# Side-chain replacements in a nanobody designed against a bacterial globin

The target was a globin from an Alphaproteobacteria bacterium, possibly one domain of a larger protein.

Target sequence: MTIMSVQGENILESLELVSEAQGDLTEPVYAILFDAHPELEPLFALDTDGGVRGSMLQYALECIMDYIGDRTLVTNFVSSSRYVHHGYGVPEHDFDDFFVAIKQCCQATLGARWTDAMDAEWQAMLKDLSNMKGI

The site was mostly helical. It combined hydrophobic side chains (L12, L15, L61, M65) with acidic ones (E9, E13, E16, E62, D66) and included loop residues such as D24 and D70. The binder was a 116-residue nanobody, numbered sequentially rather than by an antibody scheme.

Starting nanobody sequence: EVQLVESGGGLVQAGGSLRLSCAASGSISSFRRSGWYRQAPGKQRVVVASITDDGRTDYSNSVKGRFTISRDNAKNTVYLQMNSLKPEDTAVYYCWLLGGFGVFYWGQGTQVTVSS

Computed backbone of the complex, before any changes:
Amino acid sequence: MTIMSVQGENILESLELVSEAQGDLTEPVYAILFDAHPELEPLFALDTDGGVRGSMLQYALECIMDYIGDRTLVTNFVSSSRYVHHGYGVPEHDFDDFFVAIKQCCQATLGARWTDAMDAEWQAMLKDLSNMKGI
Amino acid sequence: EVQLVESGGGLVQAGGSLRLSCAASGSISSFRRSGWYRQAPGKQRVVVASITDDGRTDYSNSVKGRFTISRDNAKNTVYLQMNSLKPEDTAVYYCWLLGGFGVFYWGQGTQVTVSS
Repeated sequence: MTIMSVQGENILESLELVSEAQGDLTEPVYAILFDAHPELEPLFALDTDGGVRGSMLQYALECIMDYIGDRTLVTNFVSSSRYVHHGYGVPEHDFDDFFVAIKQCCQATLGARWTDAMDAEWQAMLKDLSNMKGI
Repeated sequence: EVQLVESGGGLVQAGGSLRLSCAASGSISSFRRSGWYRQAPGKQRVVVASITDDGRTDYSNSVKGRFTISRDNAKNTVYLQMNSLKPEDTAVYYCWLLGGFGVFYWGQGTQVTVSS
């Protein structure tokens, strides 16, 4: 099987289209995350104003933008983001589920506008991000 | 809600310079990431440069050493200084900001045309 080279153009397009359709992704991403992983929801019981949830999503979106850019230091940034989320009480392996929830949110938002090229690029990126660990 | 307006594009001869501006309608001090991408007709979207709120920059290999991204929070503006322009830099240039939480803001684009 040939490994697809991730150029990021379809990920970038999907984010532009989702921004037009949805705006703030926080509520729909966390709805997807908690539906798939209900054991995570109690970790946010004290996040009554949504600040922790918002910050965690912003870090994940930053990881995505670094990935589709130069990628020179994305491994270190992903590792730092995992550490910050662990400080909020989210186990490090569950941070990868967060990227899955973001992809699923984009797919659900775009519906028929979600393409096979978008799906393939997102899937390849998620695989790469899941393999990025700090030392 | 933040709206972005790009400016500074135009026609320039190869070897010339342009400075693009991306003016935001509100404060950008809380935006940790911002950047530029470009798209030439019939070509894929390509990330050009990004900058963090603490000044860390990243560039695509095709523009390293020629382009410089910067931001000025007091003016709510992100800049792209483009030097040593080549015909292959011809594209529509778009700015973006990653705002607080899960909100992206995208510009409408400014045309850069580099003649040989």

All structures and outcomes here were computed, and no affinity was measured. Each mutant was compared with the parent sequence, meaning the best design up to that point. Replacements always refer to the nanobody.

## G102Q and F104L

In CDR3, G102 formed a backbone-to-backbone hydrogen bond with target L25, and F104 packed against target L15, L61 and M65. Replacing them with glutamine and leucine was strongly disfavored by the calculation. No reliable complex was obtained, and the effects of enlarging the glycine and shrinking the phenylalanine could not be separated.

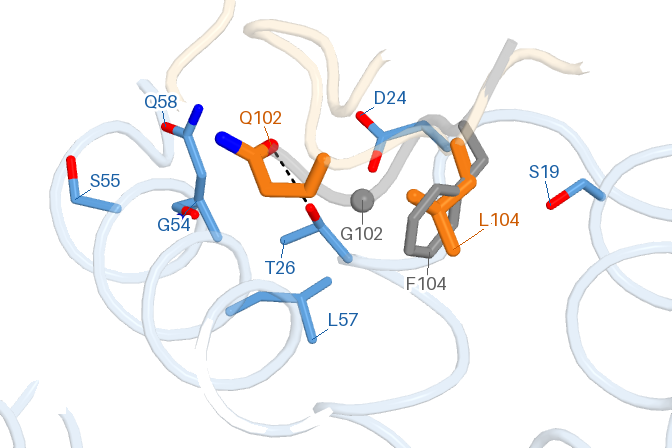
G102Q and F104L near target D24, T26, G54 and Q58, with old side chains in gray, new ones in orange and target residues in blue. The close-ups each come from a single predicted structure, whose polar contacts are dashed; the description keeps to bonds found in a majority of the models.

## G102F

This mutant changed only the glycine bonded to target L25. The predicted loss was large, and the binding mode became uncertain. A phenyl ring probably could not fit where the backbones approached so closely, or the loop needed a conformation accessible mainly to glycine.

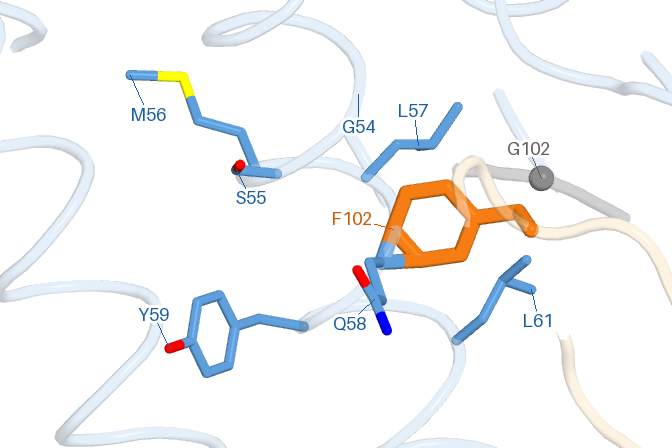
G102F with target G54, L57, Q58 and L61.

## Y59L

Nanobody Y59, in CDR2, only grazed target D70. Leucine here was computed to be favorable, and Y59L entered the parent sequence. The new side chain was equally peripheral. Elsewhere, framework R45 traded its salt bridge with target E13 for one with E9, where it also gained packing and a backbone hydrogen bond. The benefit may have been indirect, as the local contacts did not explain it.

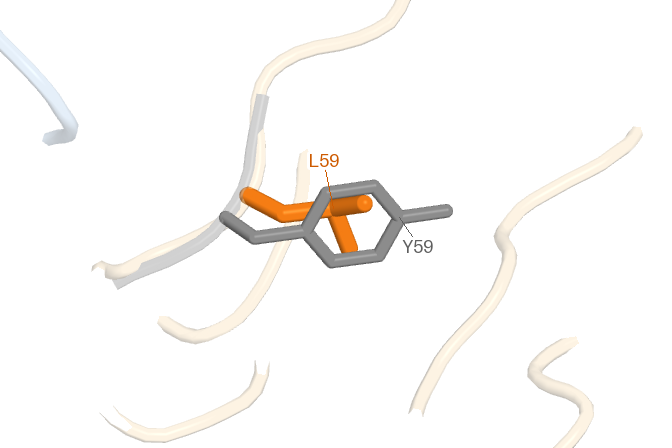
Y59L, with no target residue close enough to be drawn.

## R33K

R33, in CDR1, packed against target E62 and F77 and formed salt bridges with E62 and D66. With lysine, predicted affinity was essentially unchanged, and the parent sequence was kept. K33 retained the E62 packing and the D66 bridge, suggesting that the other contacts were dispensable.

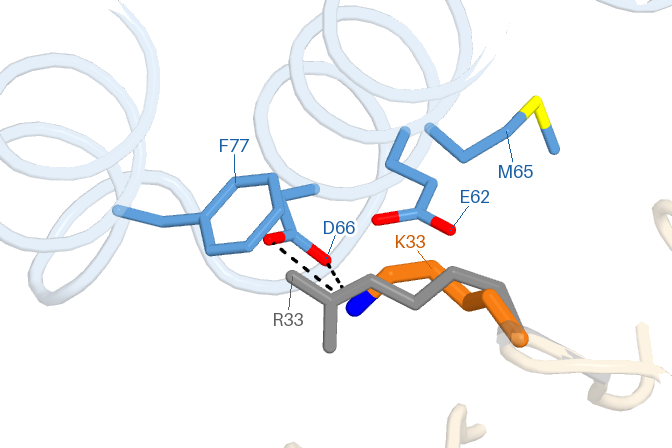
R33K with target E62, D66 and F77.

## W96M and G99L

In CDR3, W96 rested on target M65, while G99 lay just within reach of target Q58. The predicted effect of replacing both was strongly negative. The mutant could not be placed with confidence. Loss of the broad indole surface, crowding at the former glycine, or both may have been responsible.

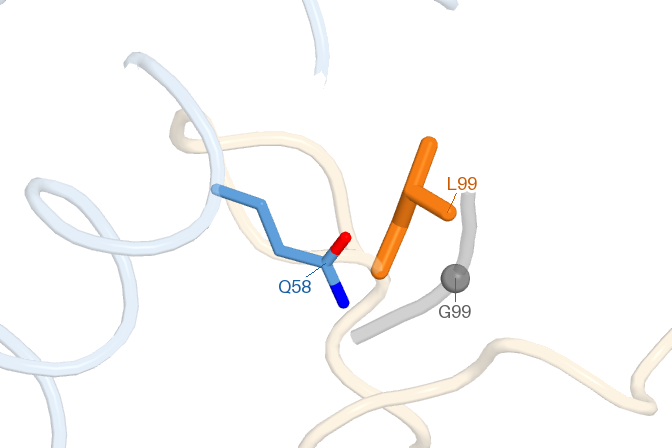
G99L laid onto the parent's pose, with target Q58.

## D58S

Nanobody D58, in CDR2, lay against target D70, bringing like charges together. Serine was computed to be neutral and was not adopted. S58 removed the charge pairing and hydrogen-bonded to D70, so the apparent repulsion had probably cost little.

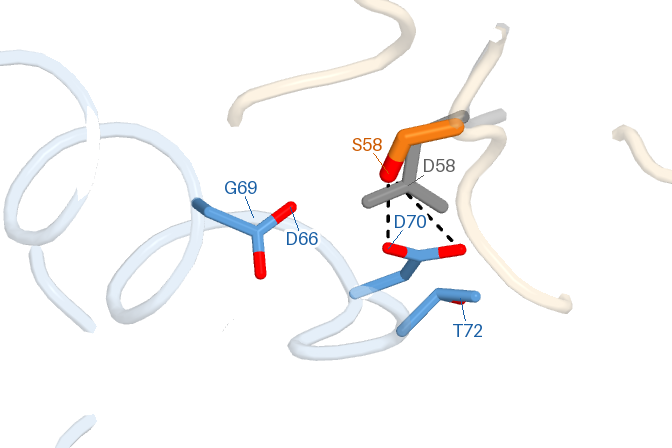
D58S with target D66, G69 and D70.

## F104N

Asparagine replaced the phenylalanine that contacted target L15, L61 and M65. The calculation strongly disfavored this mutant and gave no dependable pose. A small polar amide was probably a poor partner for these nonpolar side chains.

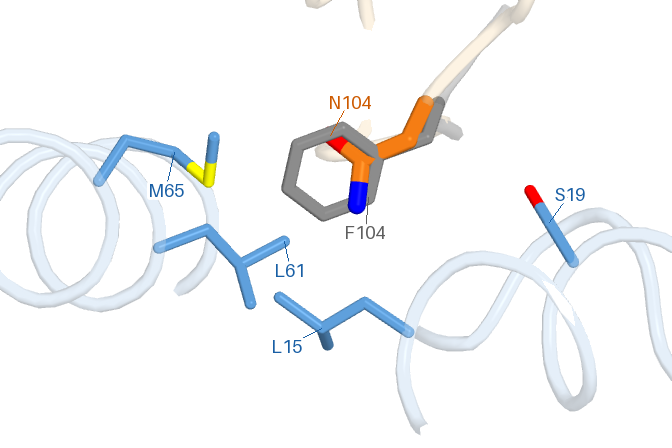
F104N laid onto the parent's pose, with target L15, L61 and M65.

## G102N and F104W

The glycine paired with target L25 became asparagine, and the phenylalanine on target L15, L61 and M65 became tryptophan. Predicted affinity was much lower. N102 hydrogen-bonded to target T26 and the backbone of G54 and Q58, and packed against L57, Q58 and L61, but the L25 bond was gone. W104 kept L61 and M65 while exchanging L15 for S19. The new contacts apparently did not compensate for those lost, although neither replacement could be blamed individually.

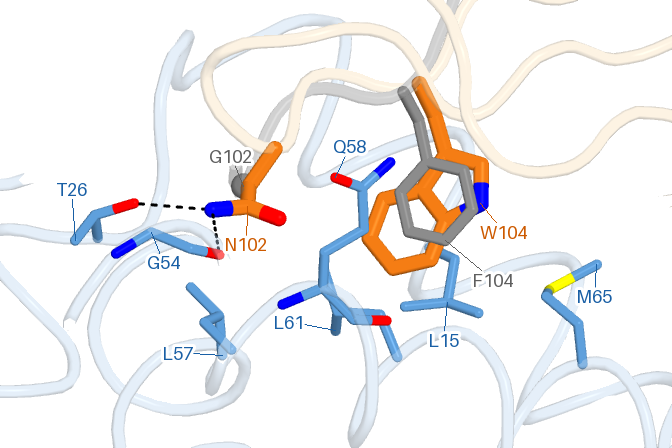
G102N and F104W with target L15, T26, G54, Q58, L61 and M65.

## R33Q

Glutamine removed the charge of R33, which bridged to target E62 and D66 and touched F77. The calculation showed no appreciable difference, and arginine was retained. Q33 kept only the packing against E62. Together with the lysine mutant, this suggested that the salt bridges here contributed little overall.

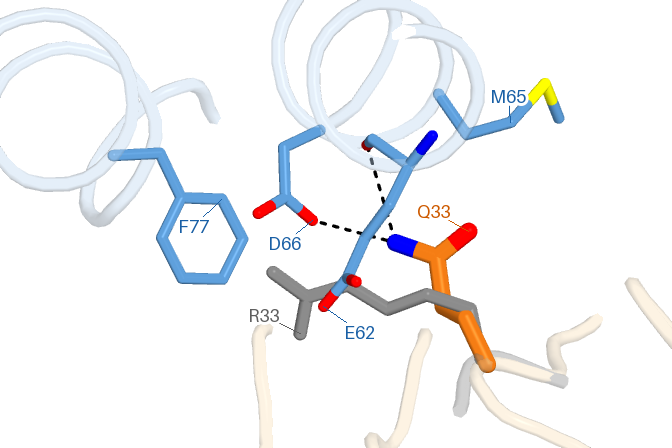
R33Q with target E62, D66 and F77.

## D58S and F104L

This mutant combined serine in place of the aspartate beside target D70 with leucine in place of the phenylalanine on target L15, L61 and M65. The predicted effect was negligible, leaving the parent sequence unchanged. S58 again hydrogen-bonded to D70, and L104 held L15 and M65 but not L61. Leucine thus seemed an adequate hydrophobic substitute, at least alongside D58S, which made G102Q the likelier cause of the first mutant's predicted loss.

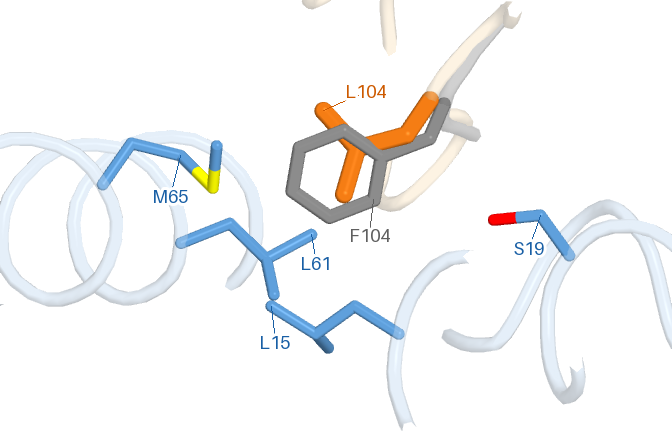
F104L with target L15, L61 and M65.

## W96L

Leucine alone replaced the tryptophan lying on target M65. A large predicted loss followed. L96 scarcely reached M65, and although nanobody R33 and Y37 now packed against that methionine, Y37 lost its hydrogen bond and packing with target E16. The indole probably supplied bulk that a smaller aliphatic group could not, consistent with the earlier mutant containing W96M.

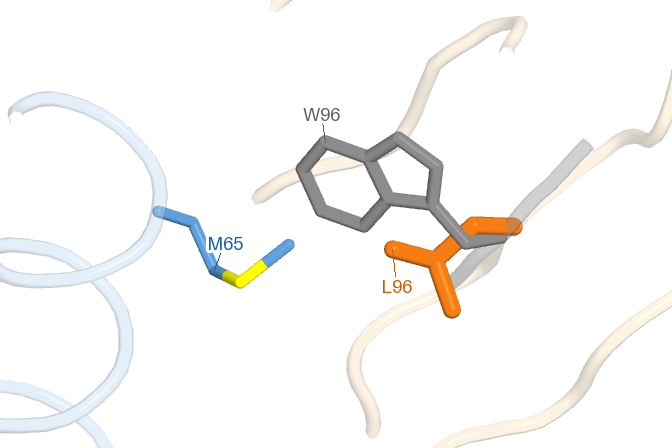
W96L with target M65.

## S50N and V103R

S50, in CDR2, had no persistent target contact, and V103, in CDR3, packed against target D24. Introducing asparagine and arginine gave a predicted gain, and both joined Y59L in the parent sequence.

N50 lightly contacted target M65, I68, G69 and D70, while R103 packed against G23 as well as D24. Nanobody F101 gained a backbone hydrogen bond with target Q58, whereas R33 lost its bridge to target E62. Arginine may have suited the acidic surroundings of D24, although no salt bridge was seen there. Neither replacement was tested alone.

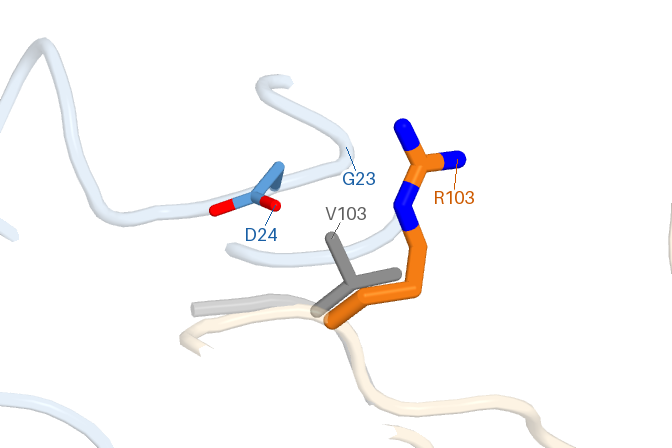
V103R with target G23 and D24.

## F104D

Aspartate replaced the ring that contacted target L15, L61 and M65. This was computed to be highly unfavorable, and no credible complex emerged. Burying a carboxylate against hydrophobic residues would be costly, in keeping with the asparagine result.

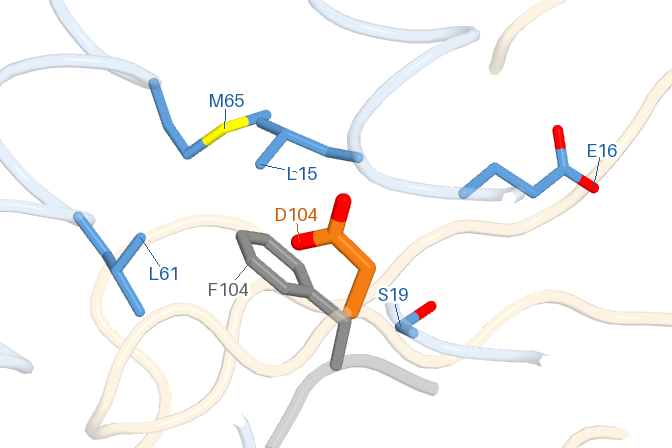
F104D laid onto the parent's pose, with target L15, E16, L61 and M65.

## F101N

F101, in CDR3, packed against target G54 and S55 and made a backbone hydrogen bond with Q58. The calculation disfavored asparagine. N101 made only glancing contacts, and neighboring G102 lost its backbone hydrogen bonds with target D24 and L25. The ring, lying on the helix surface exposed by G54, may have steadied the loop.

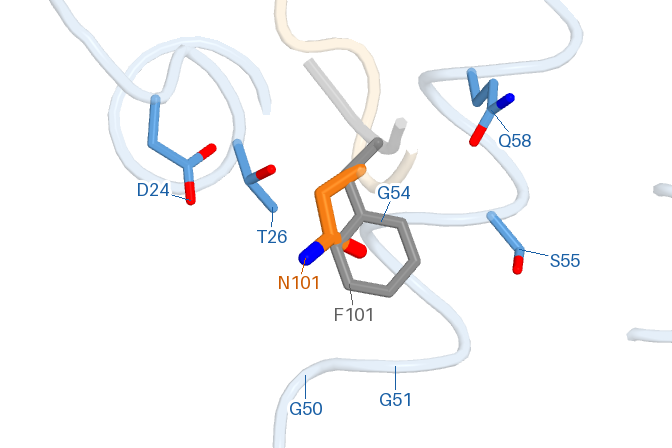
F101N with target D24, G54, S55 and Q58.

## R32N

R32, in CDR1, packed against target E62 and formed a salt bridge with it. Predicted affinity was lower with asparagine. N32 hydrogen-bonded to target Q58 and E62 and packed against Q58, but these neutral contacts apparently could not match the charged pair. Unlike position 33, this position seemed to benefit from arginine.

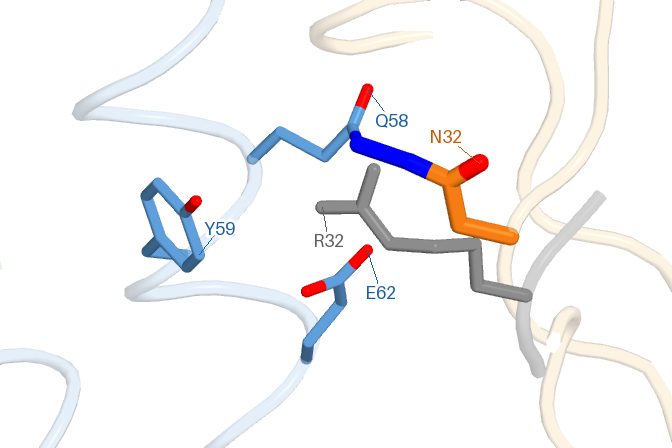
R32N with target Q58, Y59 and E62.

## Final design and preferences of the target

The best design carried S50N, Y59L and V103R. It was strongly favored over the starting nanobody by the calculation, and its interface was predicted with confidence.

Final sequence: EVQLVESGGGLVQAGGSLRLSCAASGSISSFRRSGWYRQAPGKQRVVVANITDDGRTDLSNSVKGRFTISRDNAKNTVYLQMNSLKPEDTAVYYCWLLGGFGRFYWGQGTQVTVSS

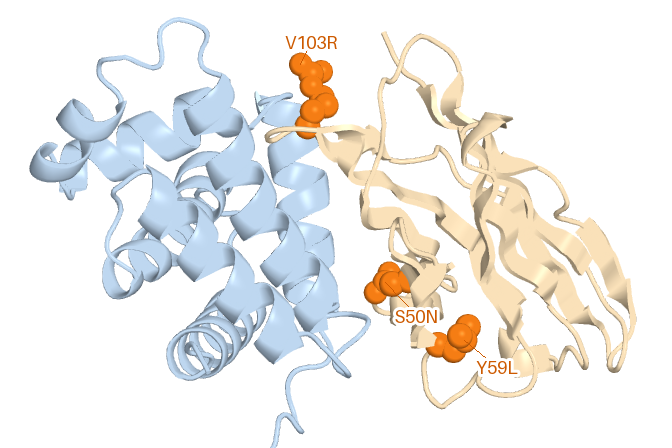
The final complex, with the target in pale blue, the nanobody in pale orange and side chains that differ from the start as orange spheres.

The predictions favored an interface carried largely by CDR3: tryptophan at 96 on target M65, phenylalanine at 101 on target G54 and S55, glycine at 102 beside target L25, and a hydrophobic residue at 104 facing target L15, L61 and M65. In CDR1, they favored arginine at 32 opposite target E62. Leucine at 59 and the combination of N50 with R103 gave predicted gains for less certain reasons, while positions 33 and 58 tolerated the replacements tried. Framework Y37, R45 and W106 contacted the target around L12 and E16 but were never varied.

The changes to avoid, according to the predictions, were adding a side chain at 102, placing a small polar or acidic residue at 104, reducing the aromatic bulk at 96 or 101, and exchanging the arginine at 32 for a short neutral residue.